Designing a minibinder for a Streptomyces methyltransferase

The target is a class I SAM-dependent methyltransferase from Streptomyces, or possibly one domain of it.

Target sequence: MVRHDVEAEREMWNRYAAAPKNNTGADREPVFEWTQWGSAHGPGIELLGAPVTVLDLGSGPGREAAYLAARGMEVTGIDLSPVMVEAAAKRWAATRELRFVCAEVITYLSASTKRWDAIYSSWGAVWFTDPEALLPLIAGHLSPGGRFVAAHAPAIPGAYGPQGTYGDGFKGRAHFHYRYAYTPRRWLSLMGRAGLVNPAAEVVPAPAAADVGTLLLTAQGA

Starting binder: MYRIARLTEEEAEEVERLAEEWNRSGRMSPALRRFAEAALGKPLEEVKSSSKIPDPARDLSSDGNAVNVTLAVDEDGRPVAYVER

Here is the predicted structure of the unmutated complex.
């Protein structure tokens, strides 16, 4: 079976972060969207409720985390790539109540005793981490009634589970990353077994029927 | 729109090895190229990416086009592969 080569994946995310268009700082505005189509094509930040403390799993350039911090939330963003964390921390240095941590999410949550009012993954670590390991940790680190939200690509029917992906723009080395794909029903089961309450999973449709929608997961802490 | 190839365990190990070599060396073996072109129904040079799904290969590409070979499992945990653009 495909092995999750964490070092190859870290290397890919470091290369991604080092490219100017993916880490350009001062000219990118904060934005928060669950879908690749924008919040006009699905629910928005209201899914997080009214949290004081928020954890962003797979925070990338930090635009989502900065958007929330600008609205008075205390936000911690976690990313596997030290290059990405450095870029995000530099870009958002003037934003209060916002911090970035370079860590693998299982390791970070396993070592933490904190609870957050919301934990979210916007095309982030929940897509790239074994949900049987990660979701129970998320459940244990939510405040009672706290909100979990994740959004990423839906499964292609017939291709599920852990997926190793190698891709190239026809120049240079193929890039490697790892992801998890399941049906909405399977995600509901995973969230419920993890101890998350009131789980929901759906594919938010794209604006055009032929385009791929967005898998949206929501749940609450016990 | 996706052609999912069901693989034996041996075939999946070979596809993984070829993909790792492509990652390491920058060269897609003839066998892996044939697999990808068969799945896409066209030469790789003619590929135009159409997905709106975030994709590091496309995002790092100079012309916005990429080909991805993905190793996955079916509902029963048996190996499959597919190619996307």
């Amino acid at each position: 079976m495909v092995r999750h080569d964490v070092e190859a994946e870290r290397e890919m995310w470091n290369r991604y972060a080092a490219a100017p268009k993916n880490n350009t700082g001062a000219d990118r505005e904060p934005v928060f969207e669950w879908t690749q189509w924008g919040s006009a094509h699905g629910p928005g930040i209201e899914l997080l409720g009214a949290p004081v403390t928020v954890l962003d799993l797979g925070s990338g350039p930090g635009r989502e985390a900065a958007y929330l911090a600008a609205r008075g939330m205390e936000v911690t963003g976690i990313d596997l790539s030290p290059v990405m964390v450095e870029a995000a921390a530099k870009r958002w240095a003037a934003t209060r109540e916002l911090r970035f941590v370079c860590a693998e999410v299982i390791t970070y949550l396993s070592a933490s005793t904190k609870r957050w009012d919301a934990i979210y993954s916007s095309w982030g670590a929940v897509w790239f981490t074994d949900p049987e390991a990660l979701l129970p940790l998320i459940a244990g680190h939510l405040s009672p009634g706290g909100r979990f939200v994740a959004a990423h690509a839906p499964a292609i029917p017939g291709a599920y589970g852990p997926q190793g992906t190698y891709g190239d723009g026809f120049k240079g080395r193929a890039h490697f990353h790892y992801r998890y794909a399941y049906t909405p029903r399977r995600w509901l089961s995973l969230m419920g077994r993890a101890g998350l309450v009131n789980p929901a999973a759906e594919v938010v449709p794209a604006p055009a029927a032929a385009d791929v929608g967005t898998l949206l997961l929501t749940a609450q802490g016990a | 729109m996706y052609r999912i190839a069901r693989l034996t365990e041996e075939e999946a190990e070979e596809v993984e090895r070829l993909a790792e070599e492509w990652n390491r060396s920058g060269r897609m073996s003839p066998a892996l190229r044939r697999f990808a072109e068969a799945a896409l129904g066209k030469p790789l040079e003619e590929v135009k990416s159409s997905s709106k799904i975030p994709d590091p290969a496309r995002d790092l590409s100079s012309d916005g086009n990429a080909v991805n070979v993905t190793l996955a499992v079916d509902e029963d945990g048996r190996p499959v592969a597919y190619v996307e653009r």

All structures and binding outcomes here are computed predictions, not laboratory measurements.

Problem. What follows from changing binder glutamate 16 to tryptophan and valine 80 to leucine? They touch target Val2 and Ala159, respectively.

Solution. Predicted affinity is about the same, so the starting design stays. Trp16 adds target Arg3, Tyr166 and Phe176, while Leu80 keeps Ala159. Binder Glu20 loses target Tyr166, perhaps offsetting the added packing.

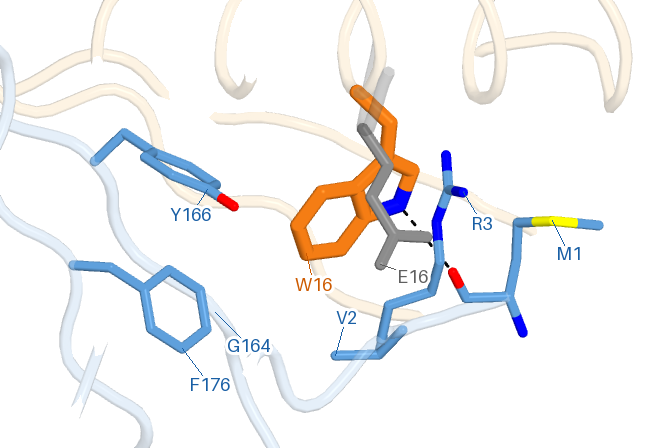
Glutamate 16 to tryptophan near target Val2, Arg3, Tyr166 and Phe176, with the old side chain gray, the new one orange and the target blue. In every panel, a dashed line is a polar contact in that particular model; the discussion ignores those that don't recur across predictions.

Problem. Binder Ile4 touches target Gly158, Lys52 touches Gln36 and Trp37, and Glu84 pairs with Arg179. What about isoleucine 4 to valine, lysine 52 to serine and glutamate 84 to serine?

Solution. Little change in stability is predicted, and none is kept. Val4 shifts to target Ala159, and Ser52 hydrogen-bonds to the Val212 backbone. Ser84 gives up the salt bridge, which may be dispensable or compensated for.

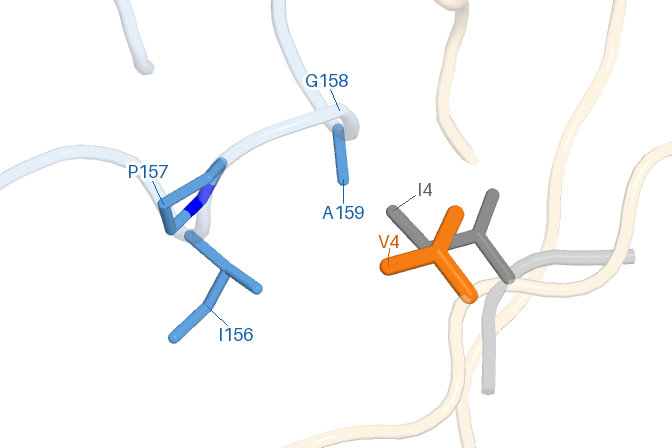
Isoleucine 4 to valine near target Gly158 and Ala159.

Problem. This step changes glutamate 9 to valine, valine 47 to asparagine and valine 67 to asparagine. Glu9 has no lasting contact; both valines meet target Phe170, and Val67 pairs backbones with Asp168. How does the binder fare?

Solution. It is expected to be a much weaker binder. Val9 and Asn47 make no lasting contact, and Asn67 switches its backbone bond to target Gly169. Polar amides probably suit the Phe170 ring poorly.

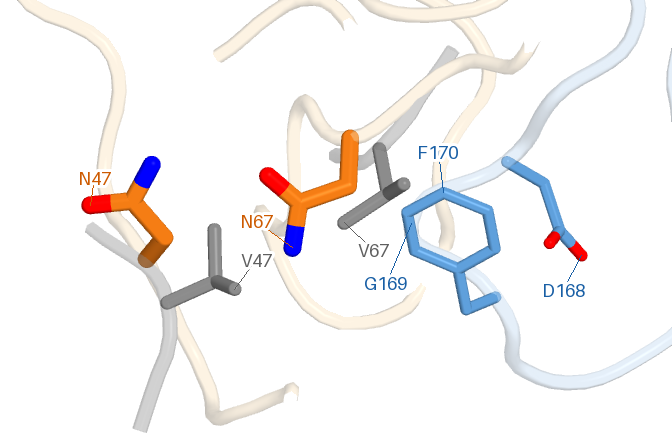
Valines 47 and 67 to asparagine near target Asp168, Gly169 and Phe170.

Problem. Binder Leu44 rests on target Phe170, and Asp74 grazes Gly158 and Tyr160. What do leucine 44 to glutamate and aspartate 74 to tryptophan do?

Solution. They are predicted to destabilize the complex greatly. The binder cannot be placed reliably, so its contacts cannot show which substitution is responsible.

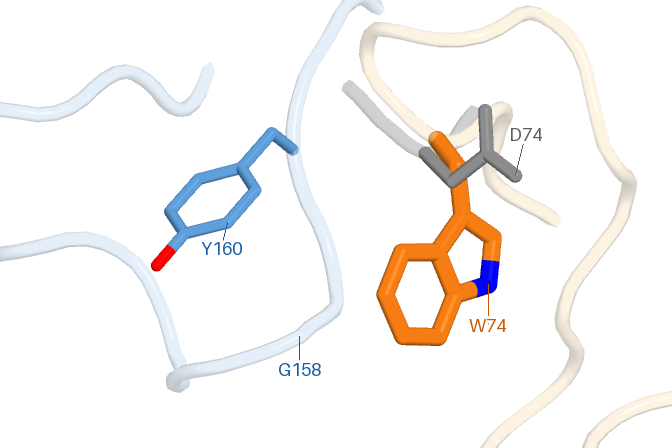
Aspartate 74 to tryptophan near target Gly158 and Tyr160.

Problem. Consider alanine 57 to leucine, leucine 71 to phenylalanine and valine 73 to isoleucine. Ala57 touches target Gly167 and Asp168. Leu71 and Val73 touch target Val2 and Met1, and pair backbones with Gly164 and Tyr160. What happens?

Solution. Predicted affinity is higher, and this becomes the best design so far. Leu57 reaches target Met12, Thr165, Tyr166, His175 and His177. Phe71 adds Tyr166, Ile73 trades Met1 for Gly161, and both backbone pairings survive. Fuller hydrophobic packing probably helps, though the credit cannot be divided.

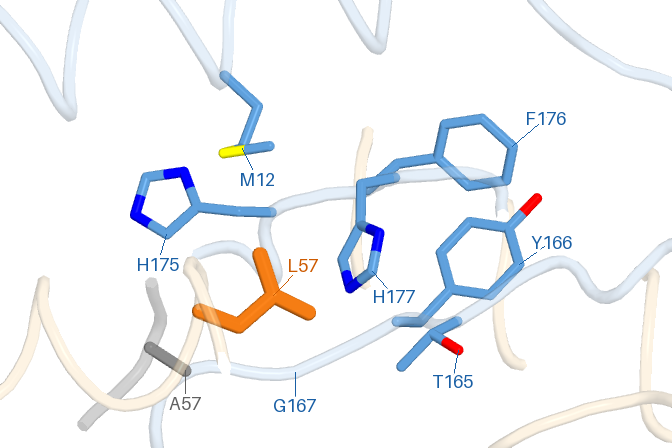
Alanine 57 to leucine among target Met12, Tyr166, His175 and His177.

Problem. Binder Glu16 touches target Met1 and Val2, Leu44 touches Phe170, and Pro56 nestles among Met12, Trp13, Tyr16, Phe128 and His177. What comes of glutamate 16 to lysine, leucine 44 to tyrosine and proline 56 to alanine?

Solution. Predicted affinity is far lower, and the binding position becomes uncertain. Losing proline's rigid ring from an aromatic pocket is one possible cause.

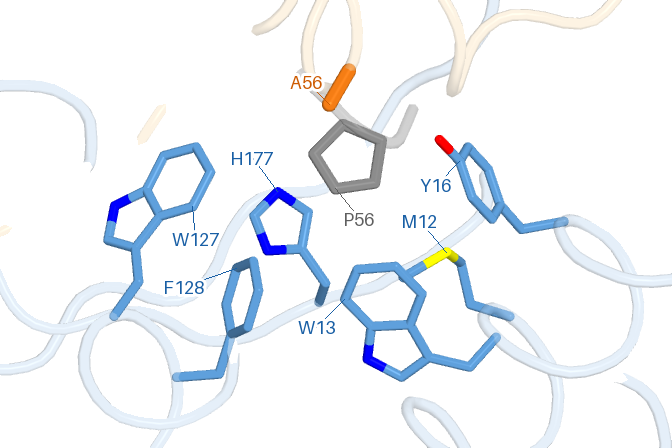
Proline 56 to alanine, overlaid on the earlier pose, near target Trp13, Tyr16 and Phe128.

Problem. Next come tyrosine 2 to histidine, glycine 26 to arginine and valine 67 to threonine. Tyr2 meets target Ile156, Gly26 brushes Gly172 and Arg173, and Val67 meets Phe170. What is the result?

Solution. A much weaker binder is expected. His2 keeps its partner and Arg26 gains a salt bridge to target Glu11, but Thr67 leaves Phe170 and bonds to the Gly169 backbone. As with asparagine, polarity at 67 may disturb the strand pairing.

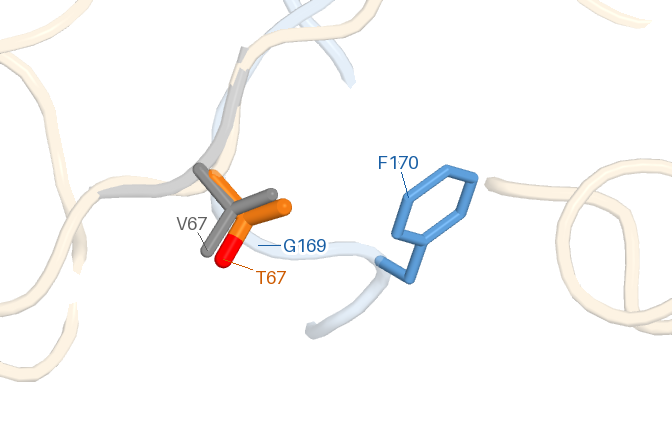
Valine 67 to threonine near target Gly169 and Phe170.

Problem. Binder Ala19 and Asn23 flank target Tyr166, Asn23 also bonds to Arg173 and Ala174, and Leu57 sits between Met12 and Tyr166. What about alanine 19 to glutamate, asparagine 23 to threonine and leucine 57 to asparagine?

Solution. The set is predicted to destabilize the complex severely, leaving no dependable pose. Burying polar groups at 19 and 57 would plausibly be costly.

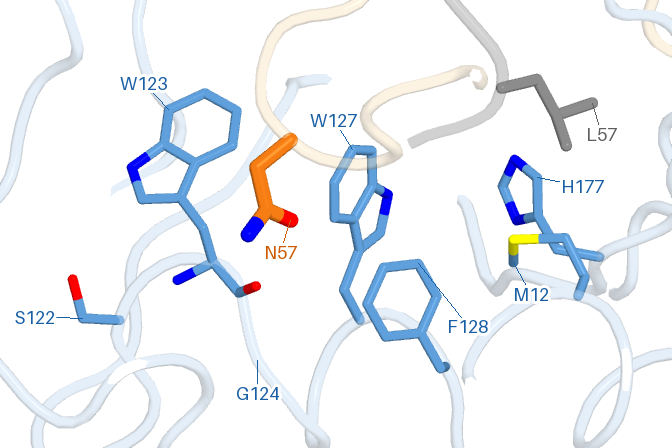
Leucine 57 to asparagine, overlaid on the earlier pose, near target Met12, Trp127 and His177.

Problem. What do asparagine 23 to lysine, threonine 70 to serine and isoleucine 73 to arginine do? Asn23 touches target Tyr166, Arg173 and Ala174, Thr70 touches Gln163 and bonds to Thr165, and Ile73 pairs backbones with Tyr160.

Solution. They are predicted to stabilize the complex, and all are carried forward. Lys23 forms a salt bridge with target Asp5 and lies along Ala8, Tyr166 and Phe176. Ser70 and Arg73 retain their hydrogen bonds, and Arg73 reaches target Met1. Lysine's nonpolar stem and charged tip seem well matched here, though untested alone.

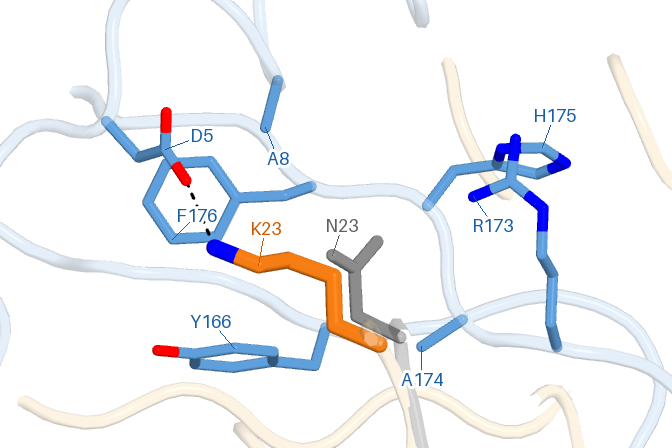
Asparagine 23 to lysine near target Asp5, Ala8, Tyr166 and Phe176.

Problem. Binder Glu20 hydrogen-bonds to target Tyr166, Pro54 touches Trp123 and Arg179, and Pro56 occupies its aromatic pocket. What follows from glutamate 20 to glutamine, proline 54 to aspartate and proline 56 to valine?

Solution. Predicted affinity falls steeply. Gln20 loses the hydrogen bond, and Val56 retains only target Tyr16. Asp54 forms a salt bridge with target Arg179, apparently too little to replace the prolines' packing.

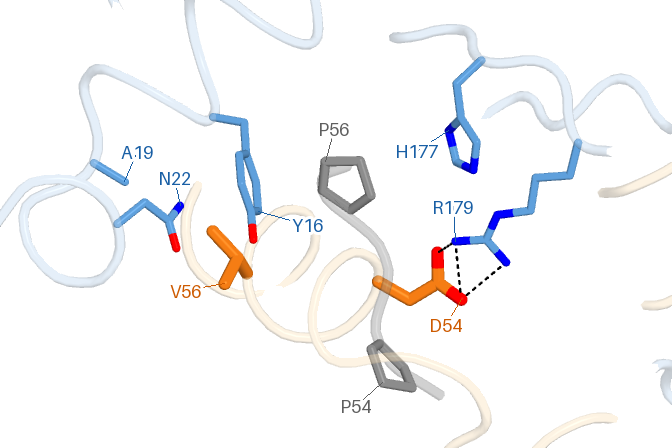
Proline 56 to valine and proline 54 to aspartate near target Tyr16 and Arg179, with the old binder overlaid on the new pose.

Problem. This step makes leucine 44 to glutamate, leucine 60 to isoleucine and serine 61 to alanine. Leu44 meets target Phe170, Leu60 meets Met12, Arg15, Tyr16 and His175, and Ser61 skims Lys21 and Asp168. How does it compare?

Solution. The variant is expected to be a weaker binder. Ile60 keeps the same partners and Ala61 remains peripheral, but Glu44 leaves target Phe170. That lost hydrophobic contact is the likeliest cause.

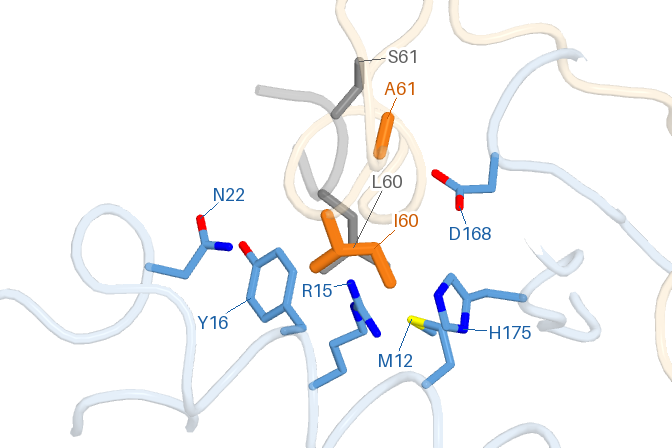
Leucine 60 to isoleucine and serine 61 to alanine near target Met12, Tyr16, Asp168 and His175.

Problem. Binder Met28 grazes target Phe170, Glu45 rests on it, and Phe71 lies against Val2 and Tyr166. What about methionine 28 to glycine, glutamate 45 to phenylalanine and phenylalanine 71 to histidine?

Solution. Predicted affinity is much lower. Gly28 pairs backbones with target Gly172, Phe45 finds no lasting partner, and His71 loses Val2. A more polar ring may suit that nonpolar spot less than leucine or phenylalanine.

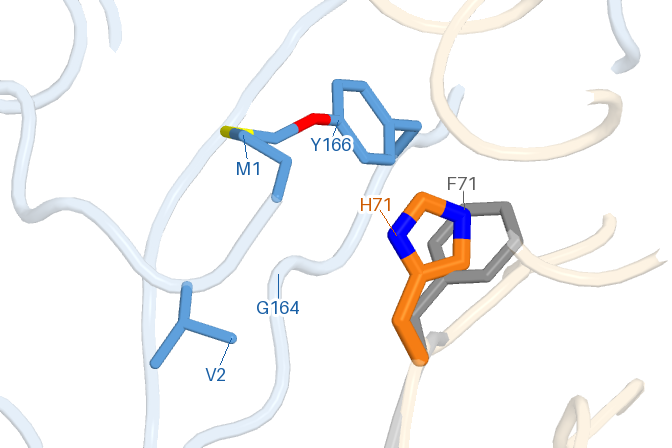
Phenylalanine 71 to histidine near target Val2 and Tyr166.

Problem. Consider tryptophan 22 to tyrosine, valine 67 to aspartate and serine 70 to alanine. Trp22 covers target Tyr166, Gly167 and Ala174, Val67 meets Asp168 and Phe170, and Ser70 bonds to Thr165. What happens?

Solution. The step is predicted to destabilize the complex strongly. Tyr22 trades target Gly167 for Phe170, Ala70 loses its hydrogen bond, and Asp67 shifts to Gly169. That recurring shift again suggests position 67 needs a nonpolar side chain.

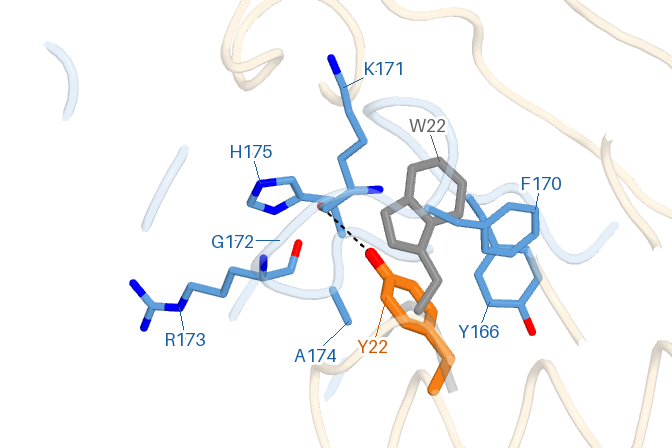
Tryptophan 22 to tyrosine near target Tyr166, Phe170 and Ala174.

Problem. Binder Glu20 bonds to and lies against target Tyr166, Asn65 touches Phe170, and Val69 pairs backbones with Tyr166. What comes of glutamate 20 to aspartate, asparagine 65 to leucine and valine 69 to leucine?

Solution. A weaker binder is expected. Asp20 and Leu69 keep their hydrogen bonds, but the shorter aspartate no longer packs against target Tyr166, and Leu65 leaves Phe170. Either loss could contribute.

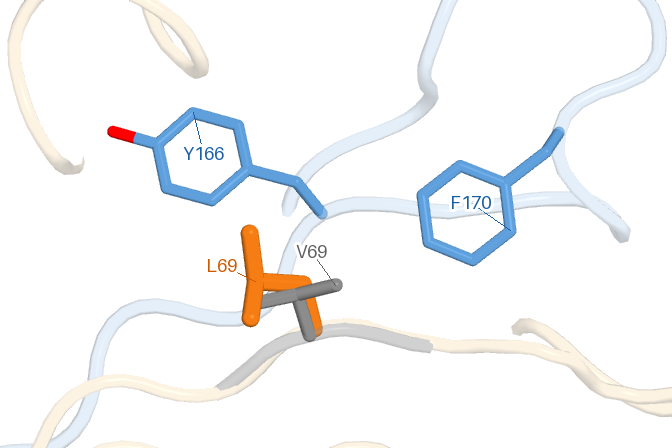
Valine 69 to leucine near target Tyr166 and Phe170.

Problem. What do asparagine 68 to isoleucine and tyrosine 82 to lysine do? Asn68 touches target Thr165, while Tyr82 lies on Ile156 and Ala159 and bonds to Gln163 and Arg179.

Solution. Predicted affinity is higher, making this the best design so far. The contacts do not explain it: Ile68 only brushes the target, and Lys82 gives up tyrosine's interactions to sit near the like-charged Arg179. Isoleucine's preference for strands may steady the binder.

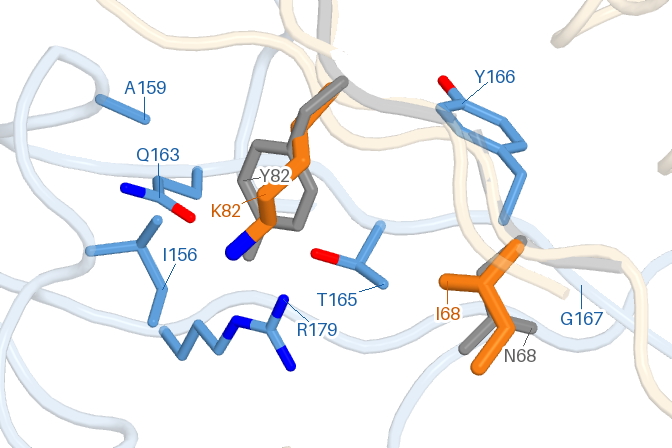
Tyrosine 82 to lysine and asparagine 68 to isoleucine near target Gln163, Thr165 and Arg179.

Problem. Binder Ile4 touches target Gly158, Lys23 pairs with Asp5, and Arg27 skims Gly172 and Arg173. What about isoleucine 4 to valine, lysine 23 to arginine and arginine 27 to glutamate?

Solution. Predicted affinity is essentially unchanged, and none is adopted. Arg23 preserves the salt bridge and packing, though near target Arg173, while Val4 and Glu27 make only glancing contact. Either long, positive side chain seems to serve at 23.

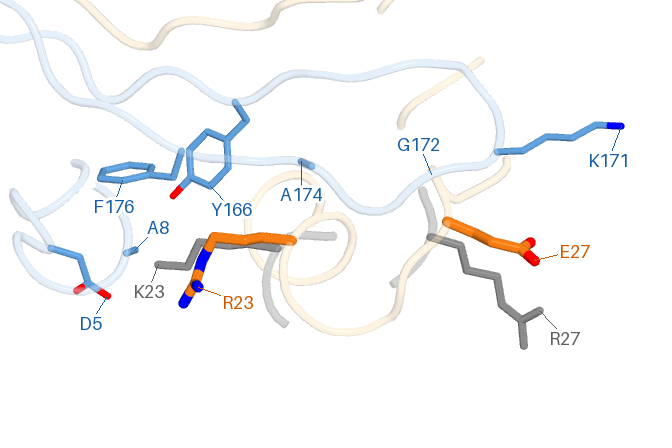
Lysine 23 to arginine and arginine 27 to glutamate near target Asp5, Tyr166 and Gly172.

Problem. Binder Glu20 bonds to target Tyr166, and Glu45 rests on Phe170. What follows from glutamate 20 to asparagine and glutamate 45 to tyrosine?

Solution. The pair is predicted to destabilize the complex greatly. Asn20 loses contact, Tyr45 bonds to the distant backbone of target Pro157 and Gly158, and binder Lys23 loses its salt bridge. The binder appears to have shifted.

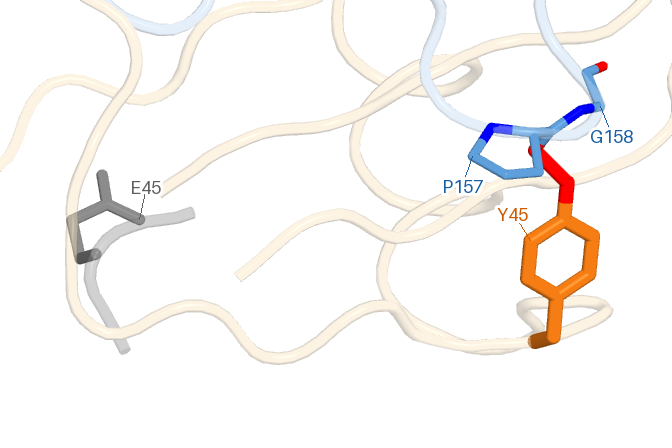
Glutamate 45 to tyrosine near target Pro157 and Gly158, with the old binder overlaid on the new pose.

The best design overall carries Lys23, Leu57, Ile68, Ser70, Phe71, Arg73 and Lys82. Its modelled interface is confident, and it is expected to be a far stronger binder than the starting design.

Final binder: MYRIARLTEEEAEEVERLAEEWKRSGRMSPALRRFAEAALGKPLEEVKSSSKIPDPLRDLSSDGNAVIVSFARDEDGRPVAKVER

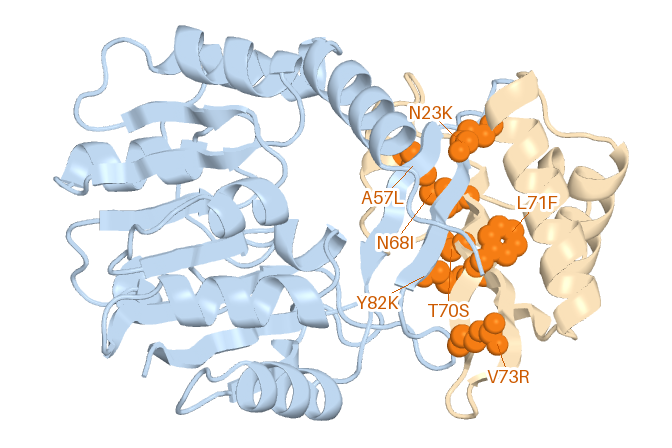
The final complex, with the target pale blue, the binder pale orange and the substituted side chains as orange spheres.

The predictions favor a binder strand, residues 67 to 73, paired with the target backbone from Tyr160 to Asp168. Around target Tyr166 they favor binder Trp22, Phe71, a hydrogen-bonding Glu20 and a long positive residue at 23 that reaches target Asp5. The patch around target Met12, Tyr16 and His177 suits binder Pro56, Leu57 and an aliphatic residue at 60, while target Phe170 suits Leu44 and Val67. Binder Ile68 and Lys82 are favored together, for unclear reasons.

These preferences are inferred from combined substitutions. They argue against polar residues at binder positions 57, 67 and 71, a negative charge at 44, aromatic rings at 45, and replacing Pro56 or Glu20. A new salt bridge is not expected to rescue lost packing.